# Reading a nanobody interface on a bacterial pyrophosphokinase

The nanobody studied here covers a glutamate-rich helix, along with neighboring loops and a short strand, on 2-amino-4-hydroxy-6-hydroxymethyldihydropteridine pyrophosphokinase, an enzyme of bacterial folate synthesis. All structures and binding changes described below are computational predictions, not experimental observations.

Target sequence: MIFIGLGANLPGRFGSPLETLQAAKKAMEQRGIVITAGSRTWLTAPVPLSDQPWYHNEVVRIETCLSALQLLEILQTIEEEFGRVRAVRNAPRVLDLDLIAYKDEILNKPELIVPHPRMHRRAFVLLPLQEVAGHWEHPALGMTLDDLIMNLCGDQEARPMELPSLQRAV

Starting nanobody: EVQLVESGGGLVQPGGSLRLSCAASGFTISTLAMSWVRQAPGKGLEWIGRILSEGTVRYNPSLQSLVTISRDNSKNTLYLQMNSLRAEDTATYYCARRGQGYSSEMYWGQGTTVTVSS

Predicted starting complex, target first:
């Protein structure tokens, strides 16, 4: 199972954070990444707390013939196309695309760490991941997703986004 | 420690060509993807393109016919060749790489300024 985390907290060239995540998924599909399942969008507080808007976070399960490194480099290229080349450290972020896990691989290279080195501490990853992962164990920690969620610090605010129902549209 | 030093900027006439260099130290340039970006006066950053670790190049479609990204691994140096330069190509040009990890860390050079003017 291969999982990608998506995050956005500001409007960008494609519109709202939600529209940005939708555009990012289409960009991934245009690059030969097959999305097989998607979580709900989750609203998450910035850490540390600040005046920044809350994040929209999703996790997708994907299939691809790309290696883990090839996949990461394509995700980073999409981020740069979407405007993640800001020079100021505190500048707003339009799009984050993170390689969360790549099958059962454990990689610890300067250019690539898999699973993502901080995923197990992040509610904004684990909660949407639970919606798409089924029975998943962290390959390095040997812990189930339920175990990881139980170990989260209790101060991370995350809730699923509820969208207004749309009438029949063509 | 990671350092990126851009050079080769200057004044050039419209229609001219220029090659920018980015000398890297503190890492081996062929092991990571590298990017070129630019910032025109009073504008935001514009992505130019990216060379992947295996050597494939992705370009901003609006600039693809005007630029070529390459590297010389023996000199640990990234290049940006620009042709048919226009006044709107006046900018500060930066090379960049990602840090280890998946969040906002970027290593940037100080930039080199290109002015296209008659």
């Amino acid at each position: 199972m291969i999982f990608i985390g998506l995050g956005a907290n500001l409007p960008g060239r494609f519109g709202s954070p939600l529209e940005t995540l939708q555009a990012a998924k289409k960009a991934m599909e245009q690059r030969g990444i097959v999305i097989t399942a998607g979580s709900r969008t989750w609203l998450t507080a910035p850490v540390p707390l600040s005046d920044q808007p809350w994040y929209h976070n999703e996790v997708v399960r994907i299939e691809t013939c790309l290696s883990a490194l090839q996949l990461l480099e394509i995700l980073q290229t999409i981020e740069e196309e979407f405007g993640r080349v800001r020079a100021v450290r505190n500048a707003p972020r339009v799009l984050d695309l993170d390689l969360i896990a790549y099958k059962d691989e454990i990689l610890n290279k300067p250019e690539l760490i898999v699973p993502h080195p901080r995923m197990h501490r992040r509610a904004f990853v684990l909660l949407p991941l639970q919606e798409v992962a089924g029975h998943w164990e962290h390959p390095a920690l040997g812990m189930t997703l339920d175990d990881l969620i139980m170990n989260l610090c209790g101060d991370q605010e995350a809730r699923p986004m509820e969208l207004p129902s749309l009438q029949r549209a063509v | 420690e990671v350092q990126l030093v851009e050079s080769g900027g200057g004044l050039v006439q419209p229609g001219g060509s220029l090659r920018l260099s980015c000398a890297a130290s503190g890492f081996t340039i062929s092991t990571l993807a590298m990017s070129w970006v630019r910032q025109a006066p009073g504008k935001g950053l514009e992505w130019i393109g990216r060379i992947l670790s295996e050597g494939t190049v992705r370009y901003n479609p609006s600039l693809q016919s005007l630029v070529t990204i390459s590297r010389d691994n023996s000199k640990n140096t990234l290049y940006l060749q620009m042709n048919s330069l226009r006044a709107e190509d006046t900018a500060t040009y930066y090379c960049a790489r990602r840090g280890q990890g998946y969040s906002s860390e970027m290593y940037w050079g100080q930039g080199t300024t290109v002015t296209v003017s008659s």

Residues are numbered sequentially along each chain, not by an antibody scheme. The target helix presents E73, Q76, T77, E79 and E80 to the binder's CDR loops and framework. The target loop around V85 meets the framework, while the stretch from P110 to P117 mainly meets CDR3. Each mutant is compared with the parent sequence, meaning the best design so far.

## 1. M106Y

M106Y, in CDR3, ranks higher than the starting sequence. The methionine only grazes target E80, whereas the tyrosine hydrogen-bonds to it, and binder R50 now packs against the same glutamate. A hydroxyl donor plausibly suits this acidic spot. Y106 is carried forward.

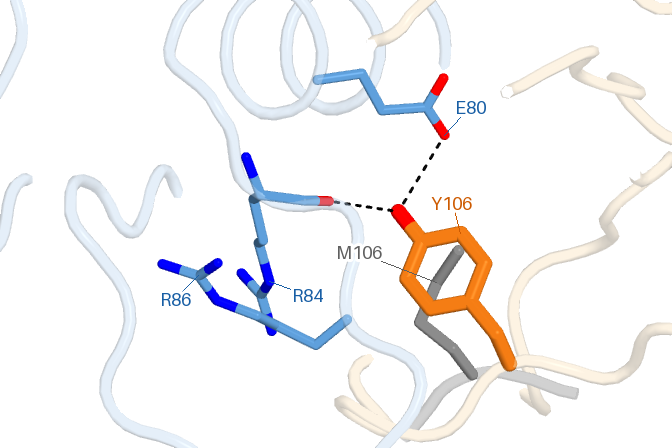
M106Y near target E80, R84 and R86, with the old side chain in gray, the new one in orange and target residues in blue. Here and below, any dashes link polar atoms that lie close in one sampled model; the text counts only contacts that most of the models share.

## 2. E105K

E105K, also in CDR3, ranks about level with the parent sequence. Neither glutamate nor lysine holds a lasting contact with the target, which probably explains why reversing the charge matters so little. E105 stays.

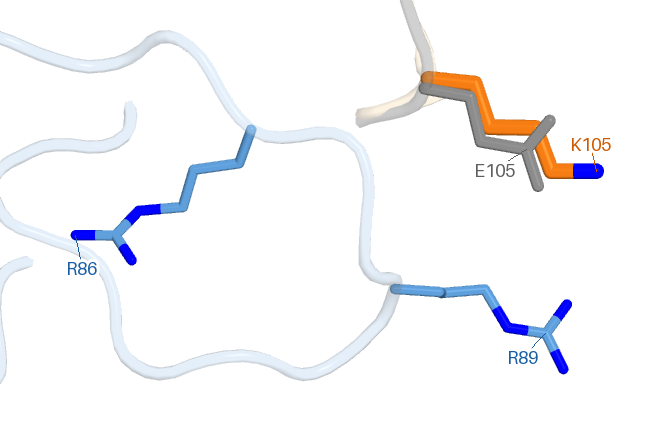
E105K with target R86 and R89.

## 3. R98S

R98S is predicted to diminish binding sharply. This CDR3 arginine lies against target Q76 and R84 and forms a salt bridge with E79, despite the like charge of R84. With serine, the model finds no reliable placement for the binder. Serine is presumably too short to make those contacts, and the change is dropped.

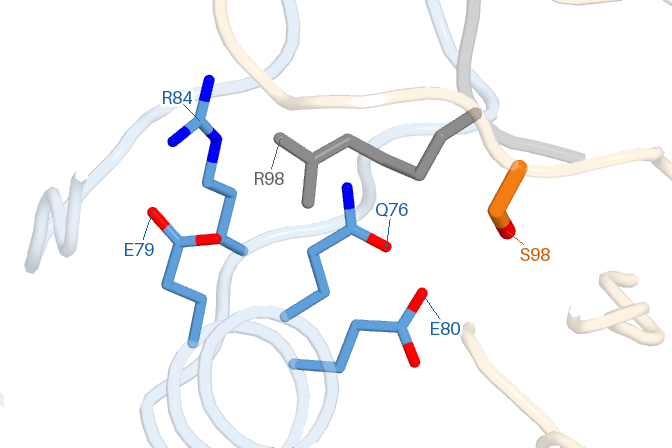
R98S with target Q76, E79, E80 and R84.

## 4. G101P

By the score, G101P is far superior. The CDR3 glycine makes a backbone hydrogen bond to target P110. Proline gives that up but packs along target P110, E111, L112 and I113, and the backbone of binder S103 gains a hydrogen bond to target R84. The ring likely supplies nonpolar surface while stiffening the loop. P101 joins the parent sequence.

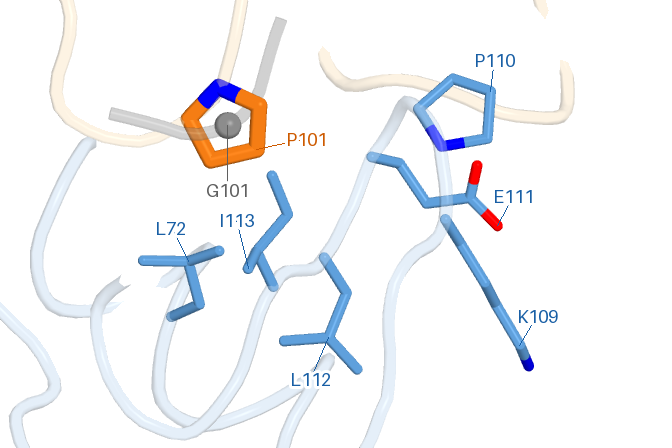
G101P beside target L72 and the stretch from K109 to I113.

## 5. L52I, R98L and S104K

Together, L52I, R98L and S104K rank far lower. In CDR2, I52 sits more closely on target E73 than leucine does. In CDR3, L98 keeps contact with target Q76 but loses the E79 salt bridge, while K104 gains salt bridges to target E79 and D98 and a hydrogen bond to the L97 backbone. Binder S103 lets go of target R84. No single change can be blamed, and none is kept, but new salt bridges clearly do not guarantee a higher rank.

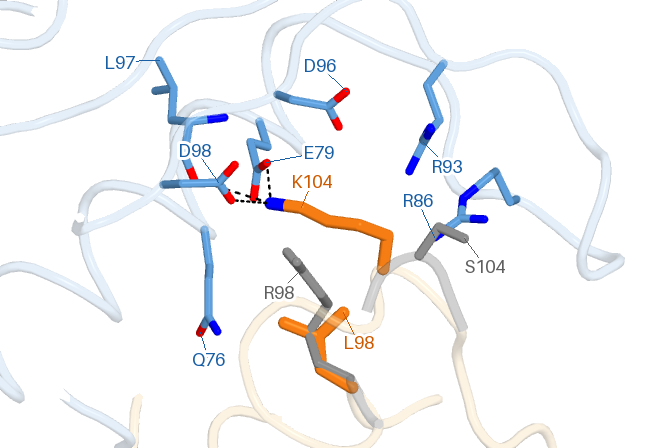
S104K and R98L with target Q76, E79, L97 and D98.

## 6. Y106F

The Y106F mutant is inferior by the score. Phenylalanine preserves the ring's packing on target E80 and V85 but cannot hydrogen-bond to E80. Binder R98 gains a salt bridge to that glutamate, and binder R58 loses its packing on target R31. Since the change removes only a hydroxyl, it supports a role for the hydrogen bond. Y106 remains.

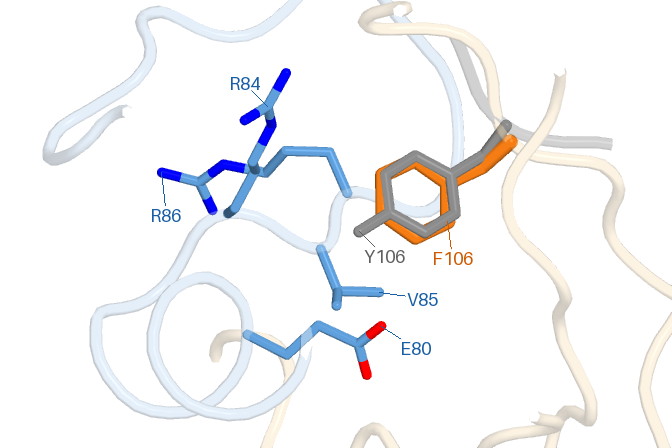
Y106F with target E80, R84, V85 and R86.

## 7. L32Y, P101S and E105D

Combining L32Y, P101S and E105D is predicted to diminish binding greatly. Y32 in CDR1 reaches target P110 as well as E111, and D105 has no stable partner. S101 loses the proline's packing on target P110 through I113. The whole binder shifts, and its Y102 leaves target L72 and I113. Losing the proline is a reasonable suspect, although this mutant does not isolate it. The parent sequence stands.

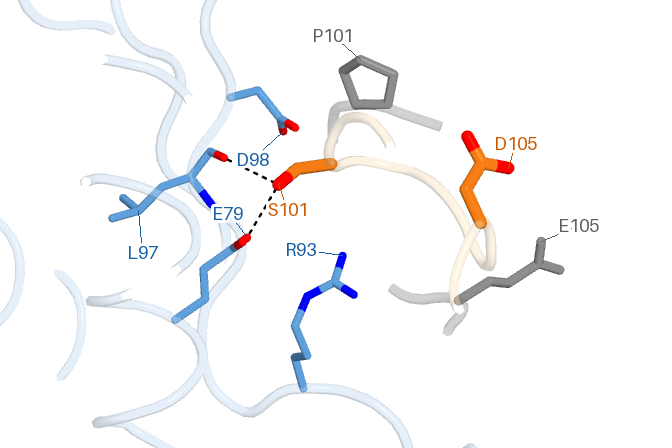
P101S and E105D near target E79, R93, L97 and D98, with the old binder laid onto the new pose.

## 8. S53Y

S53Y, in CDR2, ranks far lower. Serine hydrogen-bonds to target E73 through both its backbone and its hydroxyl. The tyrosine mutant yields no trustworthy binding geometry, so its contacts cannot be read, but a bulky ring seems unlikely to reproduce that compact arrangement. S53 is retained.

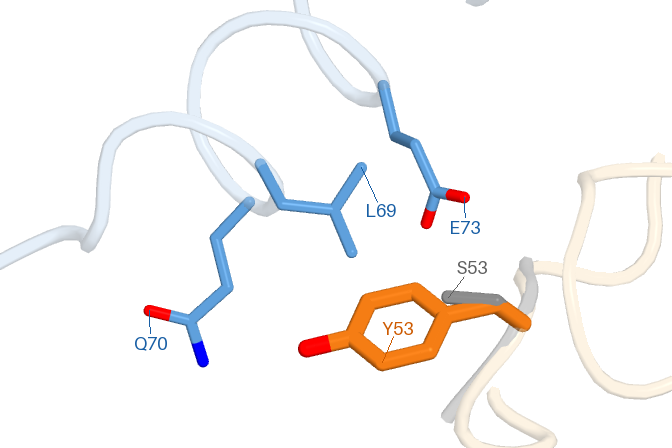
S53Y near target L69, Q70 and E73, with the mutant laid onto the earlier design's pose.

## 9. Y102L

Y102L is far inferior by the score. The CDR3 tyrosine nestles among target L72, D98, L99, I113, H116 and P117, and hydrogen-bonds to the backbones of L99 and I113. Leucine keeps the packing on target I113, H116 and P117 and gains a backbone hydrogen bond to R118, but loses the rest. The site appears to favor a large ring with a polar tip, and Y102 stays.

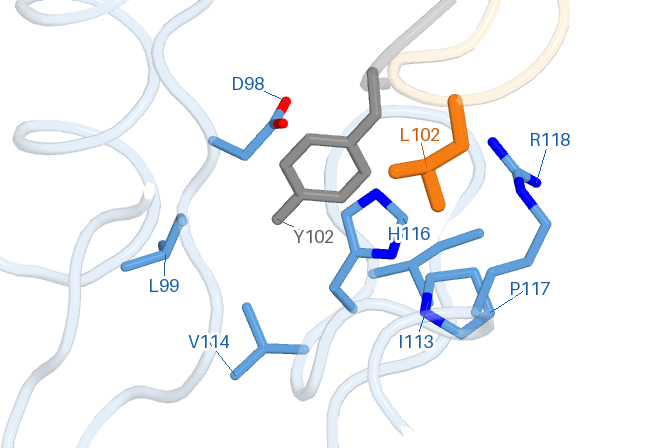
Y102L with target D98, L99, I113, H116, P117 and R118.

## 10. S53M

S53M is predicted to diminish binding substantially. Methionine packs on target L69 and E73 and keeps the backbone hydrogen bond, but the side-chain bond to E73 disappears. Binder E54 also comes close to the like charge of target E73. The added packing apparently cannot replace the hydroxyl, and the mutant is set aside.

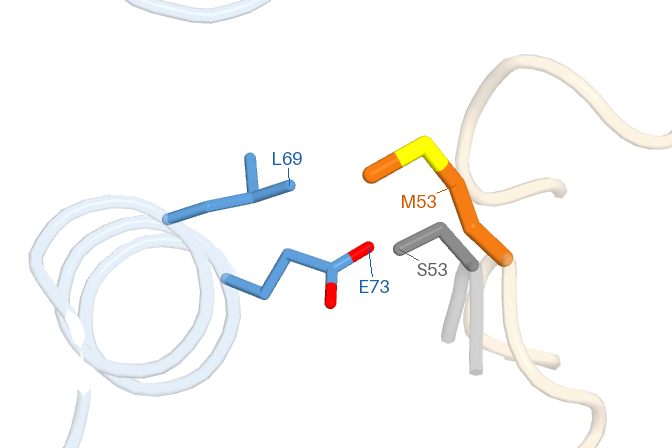
S53M with target L69 and E73.

## 11. S104M

With S104M in CDR3, the design ranks far lower. Serine only brushes target R84, R86 and N90, while methionine rests against R84 and R93. The contacts do not explain the drop. S104 is kept.

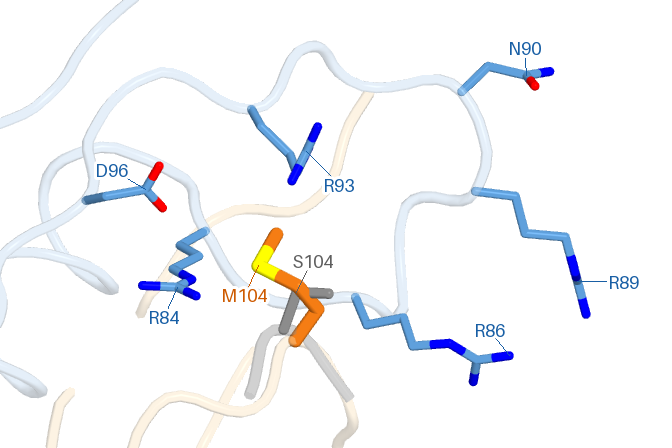
S104M with target R84, R86, N90 and R93.

## 12. L32F

L32F is predicted to boost binding. Leucine in CDR1 contacts target E111, and phenylalanine extends that contact to P110, plausibly because aromatic rings pack well on proline. Binder A33, P101 and S104 gain packing on target E73, L72 and R93, respectively, although binder P101 leaves target E111 and binder R58 stops packing on target R31. F32 enters the parent sequence.

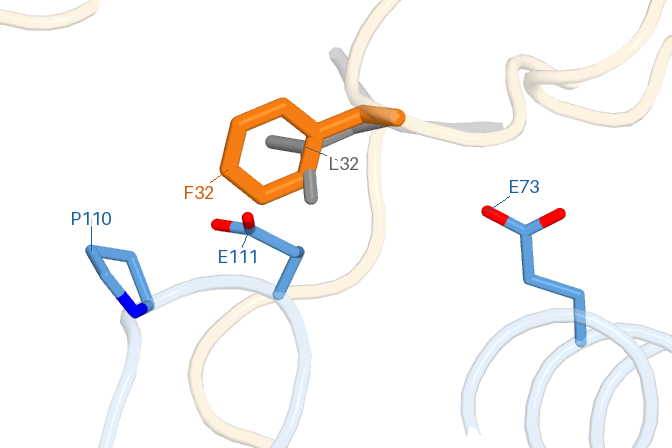
L32F with target E73, P110 and E111.

## 13. S53V

By the score, S53V is far inferior. Valine keeps the backbone hydrogen bond to target E73 and packs against it, but offers no side-chain donor. Because valine is fairly small, the missing serine hydroxyl looks like a better explanation than bulk alone for the results at this position. The change is not kept.

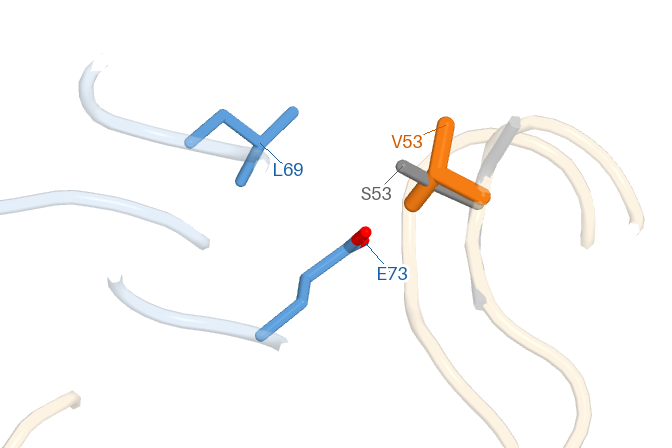
S53V with target L69 and E73.

## 14. S35D

The CDR1 change S35D ranks far lower. Serine hydrogen-bonds to target E80, whereas aspartate hardly contacts it. Binder W47 also loses its hydrogen bond to E80, and binder R50 its packing there. Repulsion between the carboxylates probably unsettles the whole cluster. S35 remains.

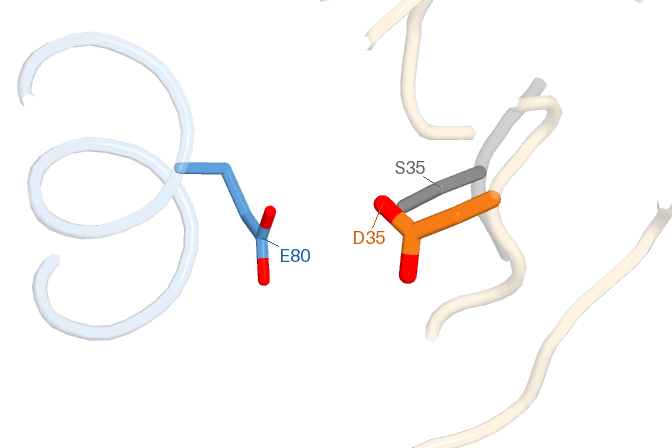
S35D with target E80.

## 15. R50H, S53M and R58Y

The CDR2 combination R50H, S53M and R58Y is predicted to diminish binding severely. In the parent sequence, R50 hydrogen-bonds to target Q76 and T77 and pairs with E80, S53 holds target E73, and R58 pairs with target E81. The mutant cannot be placed with confidence. S53M was already costly alone, so the effects of the other changes remain unresolved. None is adopted.

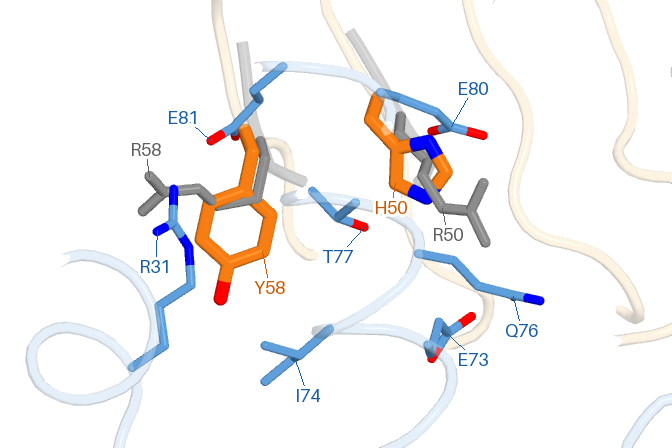
R50H and R58Y with target R31, Q76, T77, E80 and E81.

## 16. S104R

S104R is far inferior by the score. Serine packs on target R93. Arginine adds a hydrogen bond to target Y55 and a salt bridge to D96, but brings positive charge beside R93. Binder L52, R58 and P101 lose contacts with target E73, E81 and L72, respectively. Taken with the methionine result, this suggests that long side chains fit poorly here, charged or not. S104 stays.

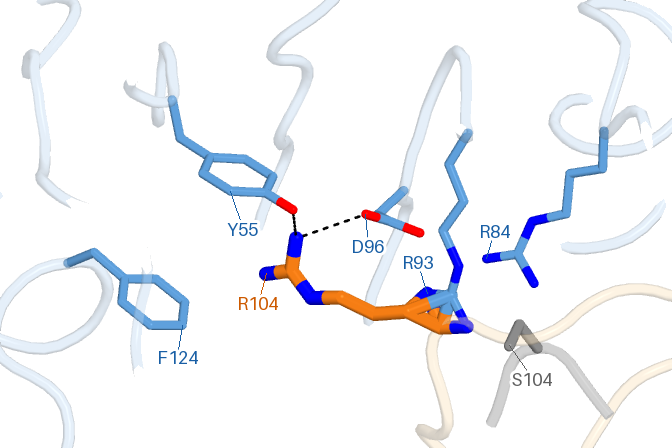
S104R with target Y55, R84, R93 and D96.

## 17. R98K

R98K ranks far lower than the parent sequence. Lysine keeps the salt bridge to target E79, but loses the packing on Q76 and sits near the like charge of R93. The binder shifts, losing contacts from its V37, R58 and P101. In this setting, positive charge alone seems unable to stand in for arginine, and the mutant is dropped.

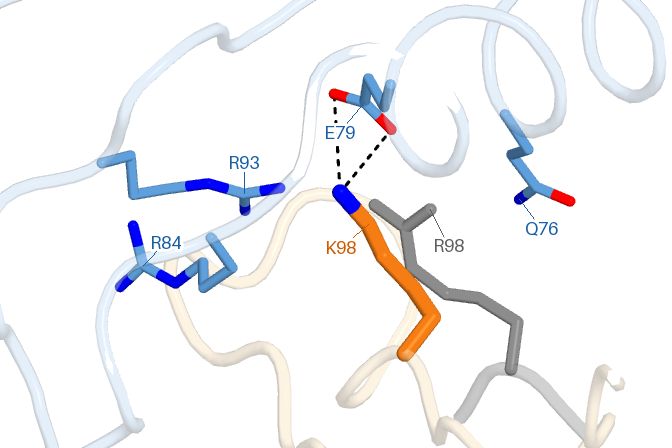
R98K with target Q76, E79, R84 and R93.

## 18. E54D, R58Y and R98K

Together, E54D, R58Y and R98K rank higher. In CDR2, D54 hydrogen-bonds to target Q70, which the glutamate only skims. Y58 packs on target R31 and T77, giving up the salt bridge to E81 but removing a like charge beside R31. K98 lacks the arginine's contacts with target Q76 and E79 and remains near R84.

Since R98K alone ranks far lower, one or both CDR2 changes presumably offset or alter its effect, though their contributions cannot be separated. All three changes are carried forward.

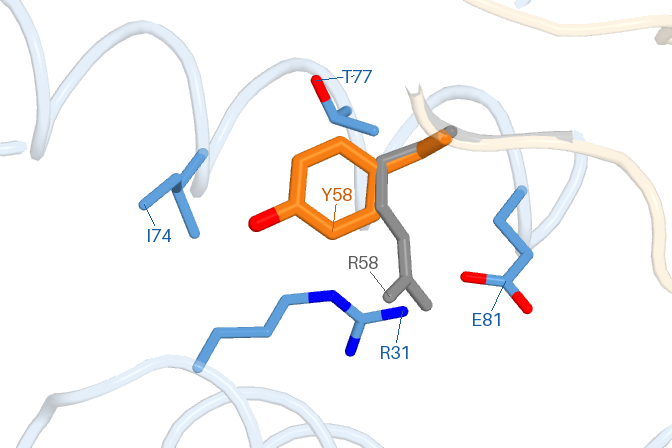
R58Y with target R31, I74, T77 and E81.

## The resulting design

Mutant 18 is the best of the series and ranks far higher than the start, with a confidently predicted interface. It carries L32F, E54D, R58Y, R98K, G101P and M106Y.

Final nanobody: EVQLVESGGGLVQPGGSLRLSCAASGFTISTFAMSWVRQAPGKGLEWIGRILSDGTVYYNPSLQSLVTISRDNSKNTLYLQMNSLRAEDTATYYCARKGQPYSSEYYWGQGTTVTVSS

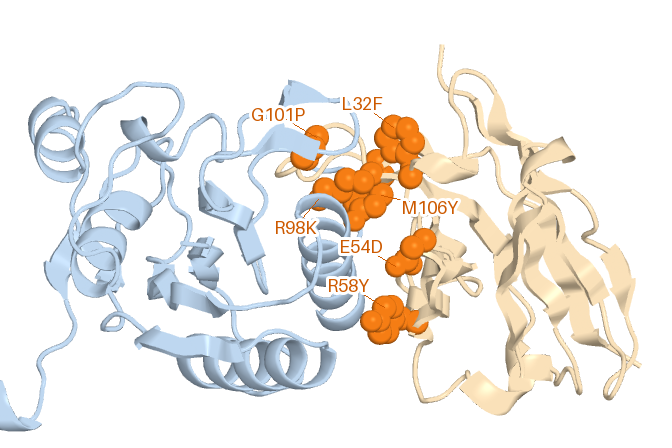
The final complex, with the target in pale blue, the binder in pale orange and the side chains that differ from the start as orange spheres.

## What this target wants from a binder

Along the acidic helix, the predictions favor well-placed hydrogen-bond donors. Binder S53 serves target E73, while binder S35, W47, R50 and Y106 converge on target E80. Along target P110 to P117, they favor rings: phenylalanine at binder position 32, proline at 101 and tyrosine at 102. Binder D54 and Y58 are supported only in combination with each other and K98.

The predictions disfavor replacing binder S53 with nonpolar or bulky residues, placing an acid at 35, lengthening the side chain at 104, or giving up the tyrosines at 102 and 106. Position 98 depends on context: arginine outranks serine and lysine as single changes, yet lysine appears in the top design. Extra contacts are a poor guide on their own, so each change is best judged by what it does to the rest of the modelled interface.